Mutating a nanobody against a Xanthomarina prophage protein

Our target is a prophage protein from Xanthomarina, or possibly one domain of it: MKNLICSLKGHDFKITRRVTDYVNEYQCVQCKKQMSTNENGALTPLTQKQKEINSVLNYIHRKKKRKAAQLTTNY

Our starting binder is a nanobody of 126 residues: QVQLQESGGGLVQAGGSLTLSCAVSGLISSIYDVGWFRQAPGKEREFVAAIRWSGGSTYYTDSVKGRFTISRDNAKNTVFLQMNSLKPEDTAVYYCAAALIKLGPRNFNPVMFDYWGQGTQVTVSS

This is the structural model for those sequences.
Amino acid sequence: MKNLICSLKGHDFKITRRVTDYVNEYQCVQCKKQMSTNENGALTPLTQKQKEINSVLNYIHRKKKRKAAQLTTNY
Amino acid sequence: QVQLQESGGGLVQAGGSLTLSCAVSGLISSIYDVGWFRQAPGKEREFVAAIRWSGGSTYYTDSVKGRFTISRDNAKNTVFLQMNSLKPEDTAVYYCAAALIKLGPRNFNPVMFDYWGQGTQVTVSS
Repeated sequence: MKNLICSLKGHDFKITRRVTDYVNEYQCVQCKKQMSTNENGALTPLTQKQKEINSVLNYIHRKKKRKAAQLTTNY
Repeated sequence: QVQLQESGGGLVQAGGSLTLSCAVSGLISSIYDVGWFRQAPGKEREFVAAIRWSGGSTYYTDSVKGRFTISRDNAKNTVFLQMNSLKPEDTAVYYCAAALIKLGPRNFNPVMFDYWGQGTQVTVSS
């Protein structure tokens, strides 16, 4: 039953996590299907493997943002 | 695995009409939606119209409703965009795109489309 809306009208994806500037995680608000963009910009299922990749990407992304902020605060 | 090729672009006077074509080939059975997008210089690619591959439901952005019609020729796997009452603000490169996921109308945005054509230029002079 919860997939009927998606099969009739299509999915309604919302961003659930911004992993990097280019990689996001998505979830359908109707059926809860999860997707992610990958490093090439393509949309793919949010598998456990992709979650692990995204965790590494997010860690590197956050580390780079903190280093860049430190370099710009020396004024 | 899906190939899309646009044709039919060109120069047209304001108020005129133009028909774009999108030839679809490859793994056609995997397609749920085909859409037209456009990109004017310095702007982001934006949704114009889409057709549901099965059942033929059509969707349009507000600025083109009543002027543009999307249709499909099932025998030739070709999608058409009939553009009437063209305005200078319709000037853009028009892209055909295919989605492998069935999308609700709120998700007709570029990131959700998997395969893209090369684009065709439409120029509307005043």

We number sequentially along each chain, without an antibody numbering scheme. The site runs from a helix at target residues C6 to K9, through a loop at G10 to D12, onto strands carrying F13, Y26, M35 and L43. The nanobody meets it with its third binding loop, CDR3, which hydrogen bonds to the target backbone, forms a salt bridge and covers hydrophobic side chains. However plausible they look, the structures and binding effects here are all computed, and none is measured. Every mutation is in the binder, and each variant is built on and compared with the best design so far.

We begin with I101L, G104Q and N107L together. I101 rests on target H11 and M35, G104 shares a backbone hydrogen bond with H11, and N107 lies against target D12 and F13, bonding to the F13 backbone. The combination is predicted to weaken binding greatly, and no reliable bound structure emerges. Disturbed backbone bonds are a plausible cause, but we cannot separate the three mutations.

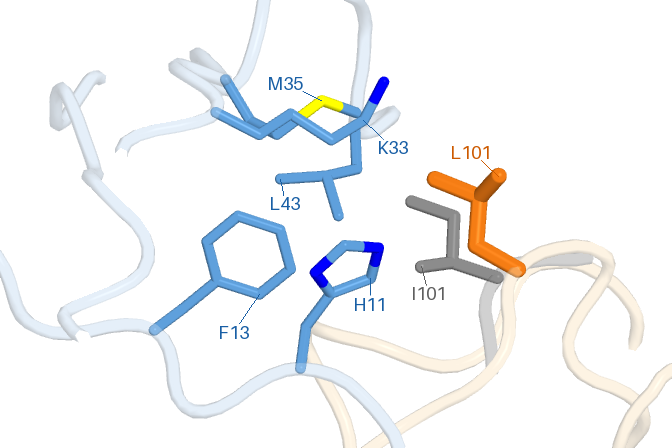
I101L, laid onto the earlier pose, with the old side chain gray, the new one orange, and target H11, F13, K33, M35 and L43 blue. Each close-up shows one of several predicted models, with close polar atoms joined by dashes; the description keeps to bonds found in a majority of the models.

Now take R52Y, in CDR2, where the arginine only grazes target L8 and K9. This variant is predicted to bind more tightly. The tyrosine hydrogen bonds to the backbone of target K9, while in CDR3, I101 gains contact with target F13 and K33, and L103 with F13. An anchor at the helix may help the neighbouring loop settle. We carry R52Y forward.

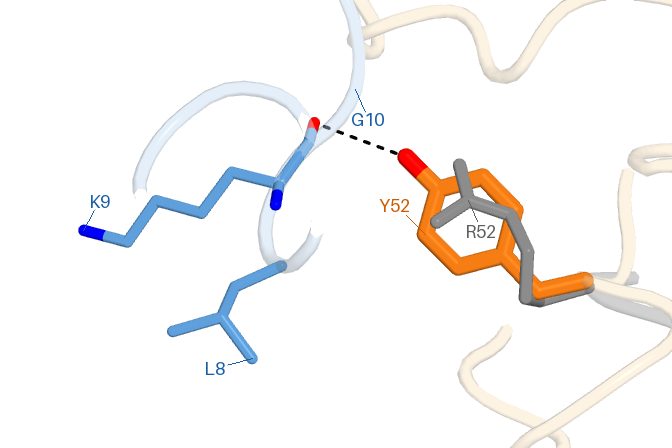
R52Y beside target L8, K9 and G10.

What about Y52N, which puts a smaller polar residue in place of that tyrosine and its bond to target K9? It is predicted to be strongly deleterious, and the binder can no longer be placed with confidence. Asparagine can donate a hydrogen bond too, but it is probably too short to reach.

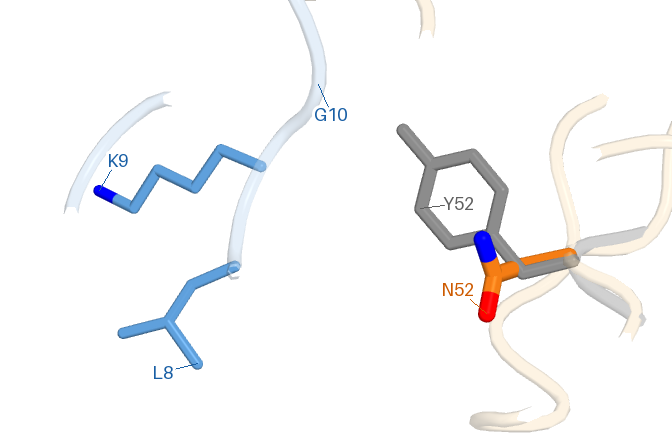
Y52N, laid onto the earlier pose, near target L8, K9 and G10.

Next comes L100Y, at a CDR3 position with no lasting target contact. The variant is predicted to bind far more weakly. We get no dependable structure, and the leucine's contacts offer no explanation.

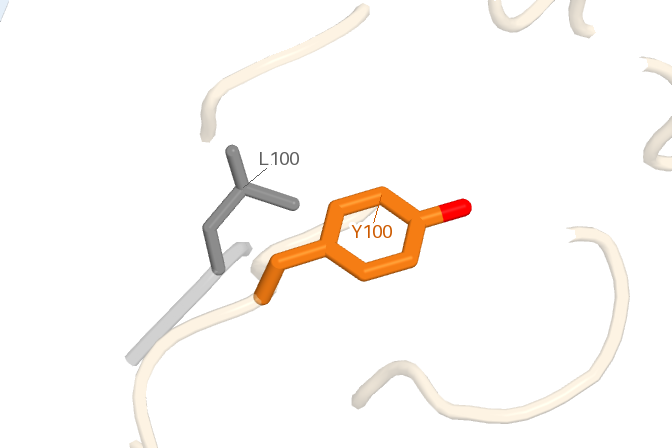
L100Y, laid onto the earlier pose, with no target residue near enough to draw.

Consider G55Y in CDR2 with I101L and D114S in CDR3. G55 has no steady contact, I101 sits against target H11, F13 and K33, and D114 brushes target L43. Together they are predicted to strengthen binding. L101 keeps the isoleucine's partners and adds target M35, while Y55 and S114 make no steady contact and L103 loses its packing against target F13. Leucine, which branches farther from the backbone, may fit this patch better, though its contribution is not isolated. All three mutations stay.

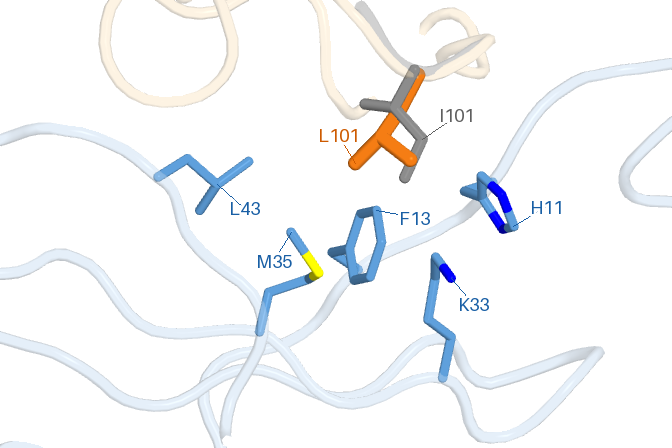
I101L among target H11, F13, K33, M35 and L43.

Now we combine L101A, P105Y and R106K. L101 fills the patch we just met, P105 lightly touches target K9, and R106 forms a salt bridge with target D12, close to the like charge of target K14. Binding is predicted to weaken sharply, with no trustworthy placement. Alanine probably leaves a gap, and losing the proline may reshape the loop.

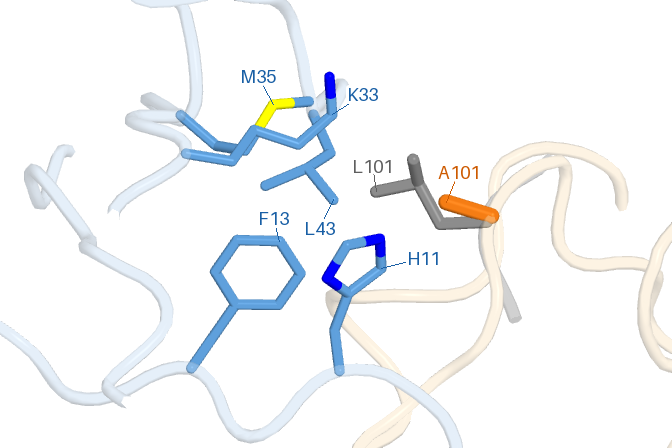
L101A, laid onto the earlier pose, near target H11, F13, K33 and M35.

The next variant joins Y32E in CDR1 with L100Y and N109I in CDR3. None of the old residues steadily touches the target. This set is predicted to be beneficial. Y100 lies against target M35 and hydrogen bonds to the backbone of target L43. E32 and I109 make no steady contact, and K102 gives up a bond to the backbone of target L8. Remember that L100Y alone fared badly in an earlier background. Its value seems to depend on the surrounding sequence, though we cannot say which other mutation matters. We keep all three.

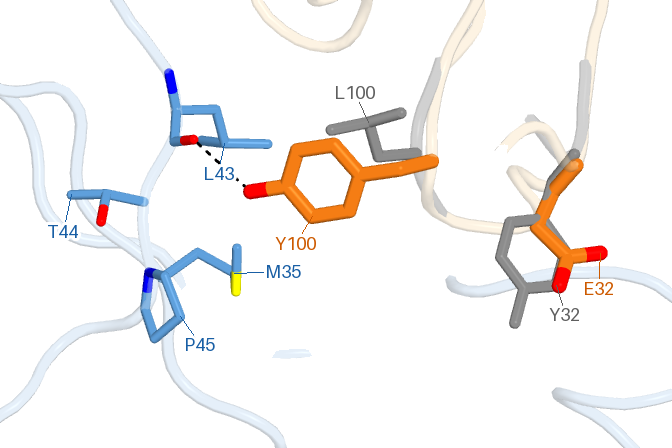
L100Y and Y32E, with target M35, L43, T44 and P45.

V111P changes a CDR3 valine that skims target Y26, T37, G41 and L43. It is predicted to be neutral. Proline skims much the same surface, suggesting that this position at the rim contributes little. The best design so far keeps its valine.

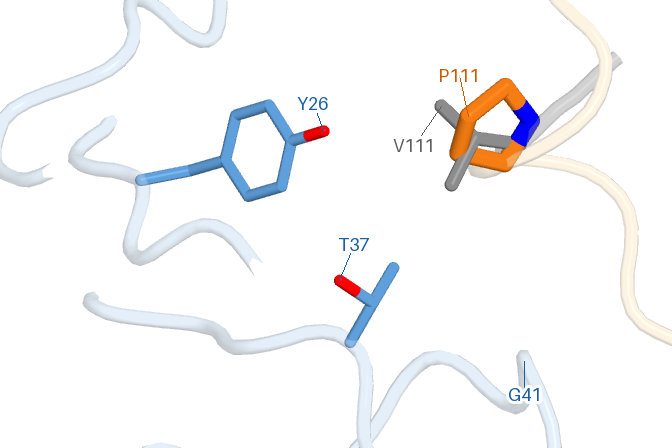
V111P near target Y26, T37 and G41.

With P105I we remove a proline, the one in light contact with target K9. The mutation is predicted to weaken binding severely, and the bound arrangement becomes uncertain. So faint a contact hardly explains that. More likely the proline ring, which restricts the backbone, holds CDR3 in shape.

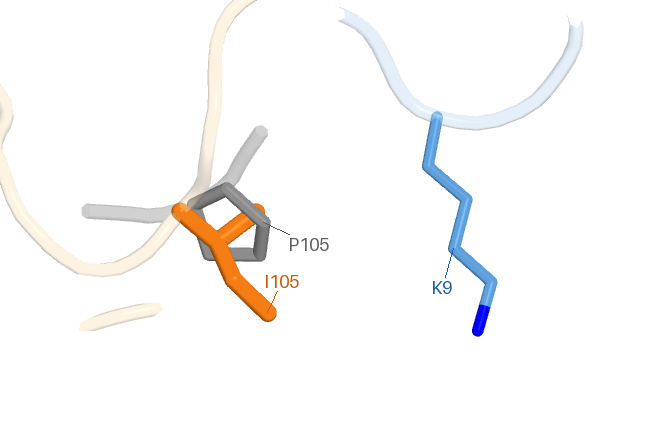
P105I beside target K9.

M112N replaces a CDR3 methionine nestled against target F13, Y26 and L43. This variant is predicted to bind much more weakly, and it yields no convincing complex. Those target side chains offer an aromatic and aliphatic surface, which a short polar amide presumably covers poorly.

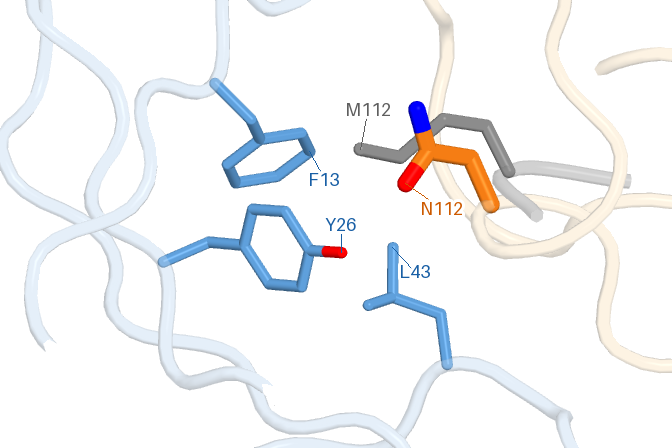
M112N with target F13, Y26 and L43.

Now take three neighbours, Y100W, L101T and K102Q. Y100 engages target M35 and L43, and L101 covers target H11, F13, K33 and M35. K102 lies along target S7 and G10 and bonds to the backbones of S7 and H11. The trio is predicted to be highly deleterious. W100 merely brushes L43, and T101 retains only F13, whereas Q102 keeps the hydrogen bonds and the G10 contact. That points toward positions 100 and 101 as the likelier causes.

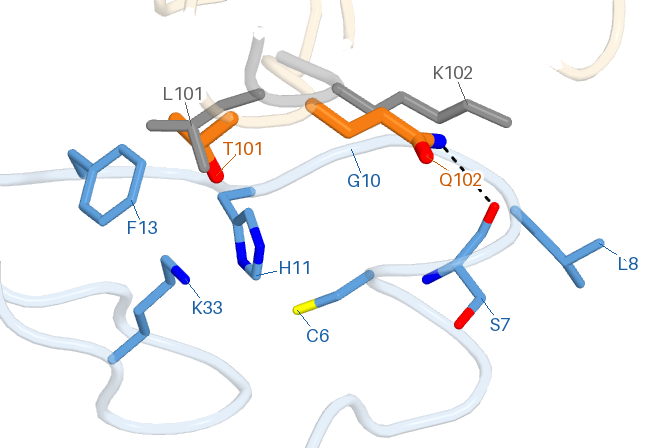
K102Q and L101T, with target residues including S7, G10, H11 and F13.

Next we have Y100H, L103S and N107D. Y100 bonds to the target backbone at L43 and N107 at F13, while L103 grazes target K9, G10, H11 and F13. Much weaker binding is predicted, without a reliable structure to inspect. One suspect is the aspartate, whose charged side chain cannot donate a hydrogen bond and would sit beside the negative target D12.

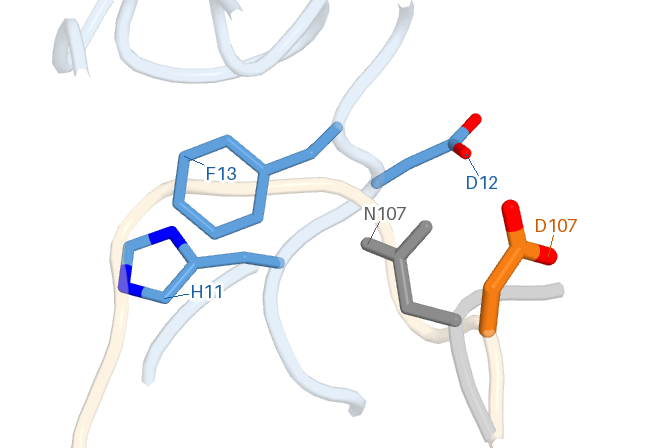
N107D, laid onto the earlier pose, beside target H11, D12 and F13.

Y52L, Y100R and L101I replace the tyrosines that bond to target K9 and L43, and return isoleucine to the patch around target F13. They are predicted to weaken binding substantially. L52 touches K9 without the hydrogen bond, and R100 has no steady contact. I101 keeps all the leucine's partners. Elsewhere, Y55 gains contact with target S7 and L8, while M112 loses target F13. Losing the tyrosines is the most natural explanation.

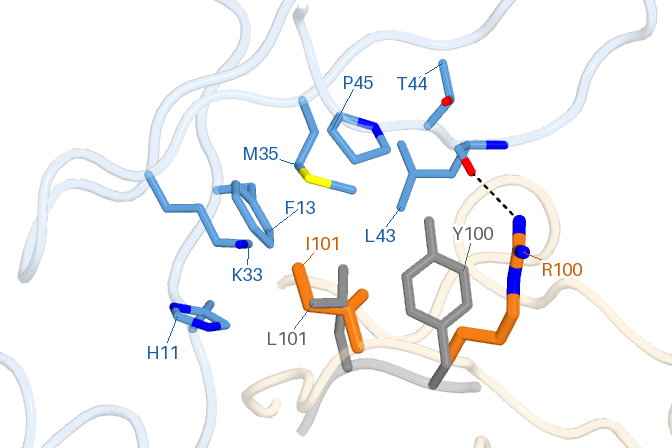
L101I and Y100R, with target residues including H11, F13, M35 and L43.

Suppose we make L101F, L103F and N107G. L101 sits in its patch, L103 lightly touches the target around H11, and N107 holds the backbone of target F13. The result is predicted to bind far more weakly, and its position on the target is unresolved. The rings may crowd the interface, and glycine has no side chain to do the asparagine's work.

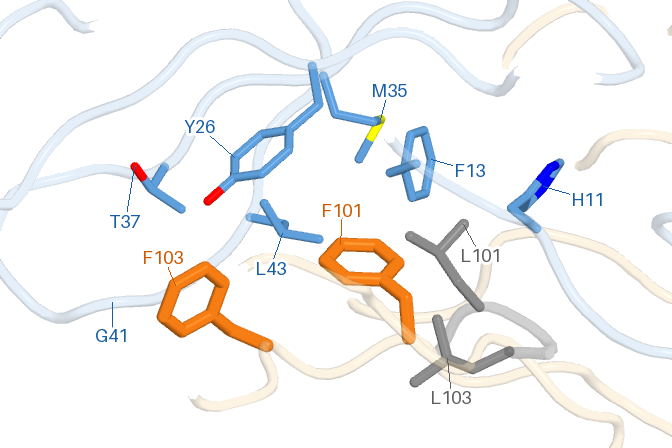
L101F and L103F, with target residues including H11, F13, Y26 and M35.

K102R exchanges one positive residue for another, where the lysine meets target S7, G10 and H11. Binding is predicted to stay about the same. Arginine preserves the bonds to S7 and H11 and the contact with G10, though not the packing against S7, and Y55 picks up target L8. Glutamine kept those bonds too, so they evidently do not require lysine. We stay with K102.

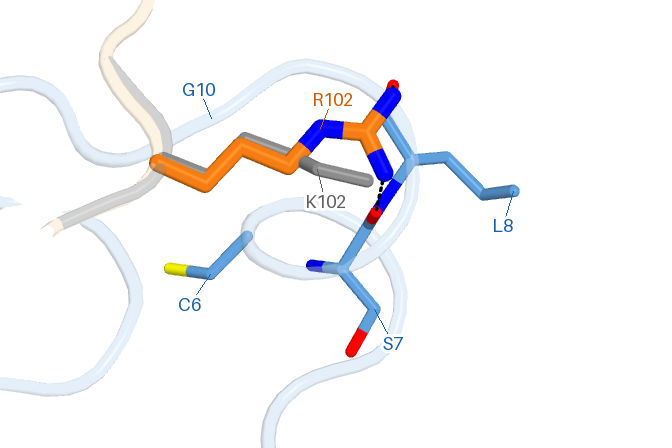
K102R beside target C6, S7, L8 and G10.

Now come Y52Q, G104Y and V111F. Y52 bonds to target K9, G104 pairs its backbone with target H11, and V111 skims the surface around target Y26. This combination is predicted to be strongly deleterious, leaving no dependable model of the complex. Glycine may allow a close approach that tyrosine cannot, although either of the other mutations could also be responsible.

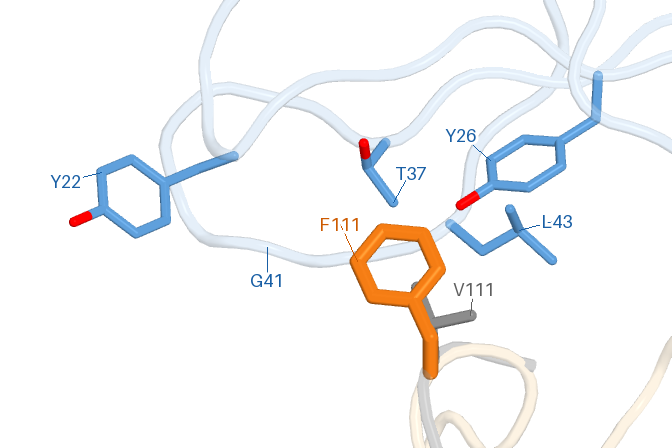
V111F, laid onto the earlier pose, near target Y22, Y26, T37, G41 and L43.

N107F changes only the asparagine that lies against target D12 and F13 and bonds to the F13 backbone. It is predicted to weaken binding greatly. Phenylalanine still touches both residues, but the hydrogen bond is gone. This single mutation suggests that packing here cannot substitute for a well-placed polar group.

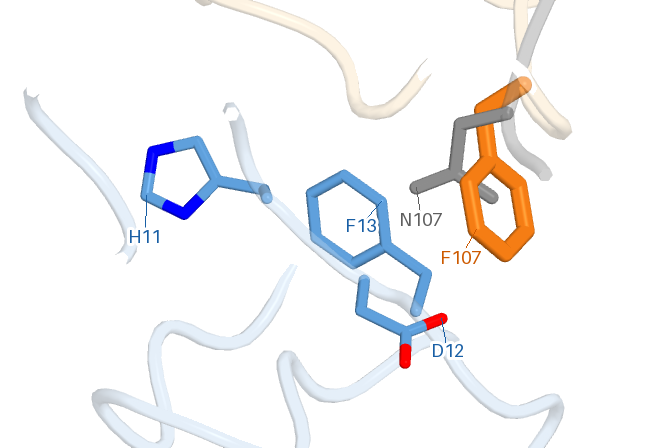
N107F beside target H11, D12 and F13.

Consider L101R, R106S and M112Q. L101 and M112 both lean on target F13 and its neighbours, and R106 pairs with target D12. The variant is predicted to bind much more weakly, with no clear bound arrangement. It puts polar groups against a largely hydrophobic surface and removes the charge needed for the salt bridge, and either could be costly.

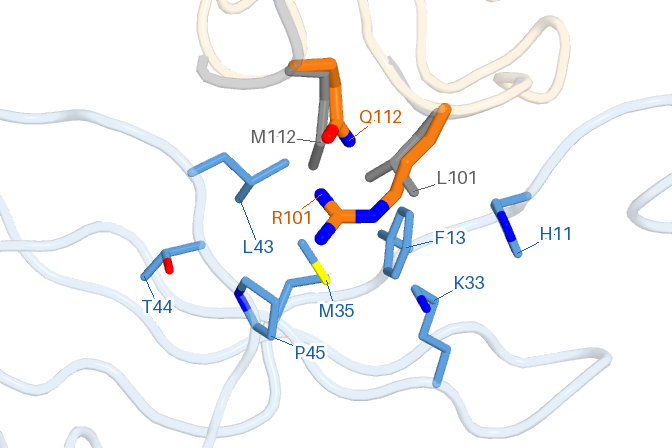
L101R and M112Q, laid onto the earlier pose, near target F13, K33, M35 and L43.

Then we have Y52D, L101F and M112I, at the anchor to target K9 and the same two hydrophobic positions beside target F13. These are predicted to be very deleterious, and the binder cannot be reliably placed. Aspartate probably lacks the tyrosine's reach. The other two remain hydrophobic but change shape, and we cannot tell how much that adds.

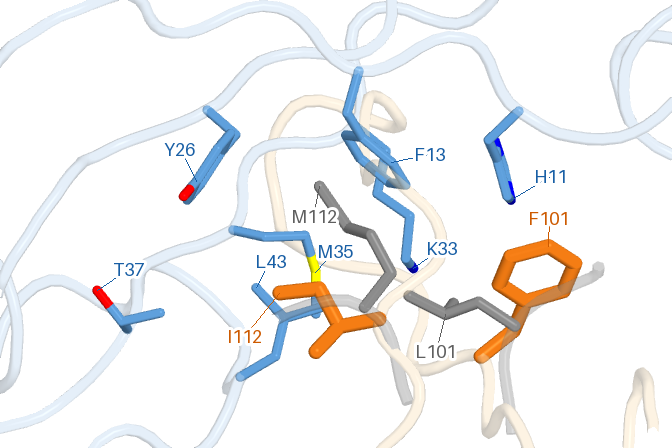
L101F and M112I, laid onto the earlier pose, near target F13, Y26, M35 and L43.

The best design overall therefore carries Y32E, R52Y, G55Y, L100Y, I101L, N109I and D114S. It is predicted to bind far more tightly than the start, and its interface is modelled with confidence. Here is its sequence: QVQLQESGGGLVQAGGSLTLSCAVSGLISSIEDVGWFRQAPGKEREFVAAIYWSYGSTYYTDSVKGRFTISRDNAKNTVFLQMNSLKPEDTAVYYCAAAYLKLGPRNFIPVMFSYWGQGTQVTVSS

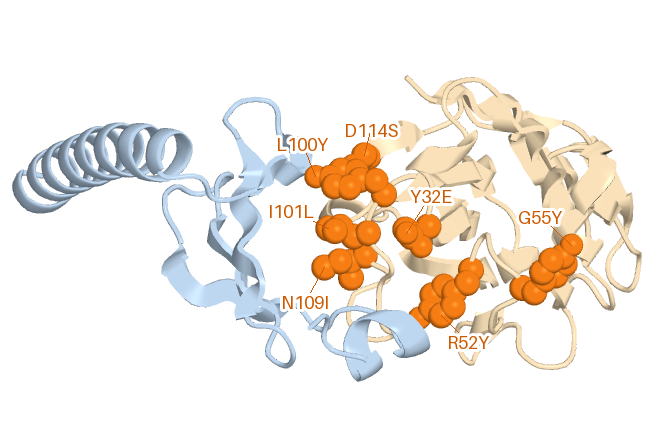
The whole final complex, with the target pale blue, the binder pale orange and the side chains that differ from the start as orange spheres.

So what does this target want from a binder? The predictions favor hydrogen bonds to its exposed backbone: from binder Y52 to target K9, Y100 to L43, K102 to S7 and N107 to F13, and from the main chain of K102 and G104 to H11. The tyrosine at 100 is favored only in a suitable sequence context. They also favor leucine at 101 and methionine at 112 over the hydrophobic surface around target F13, and proline at 105, probably for loop shape. G104 and the R106 salt bridge to target D12 look worth preserving, though neither is tested alone.

There is room for arginine at 102 or proline at 111, with no predicted gain. What the predictions warn against is shortening the side chain at 52, making 101 or 112 small or polar, and trading the hydrogen bond at 107 for hydrophobic bulk.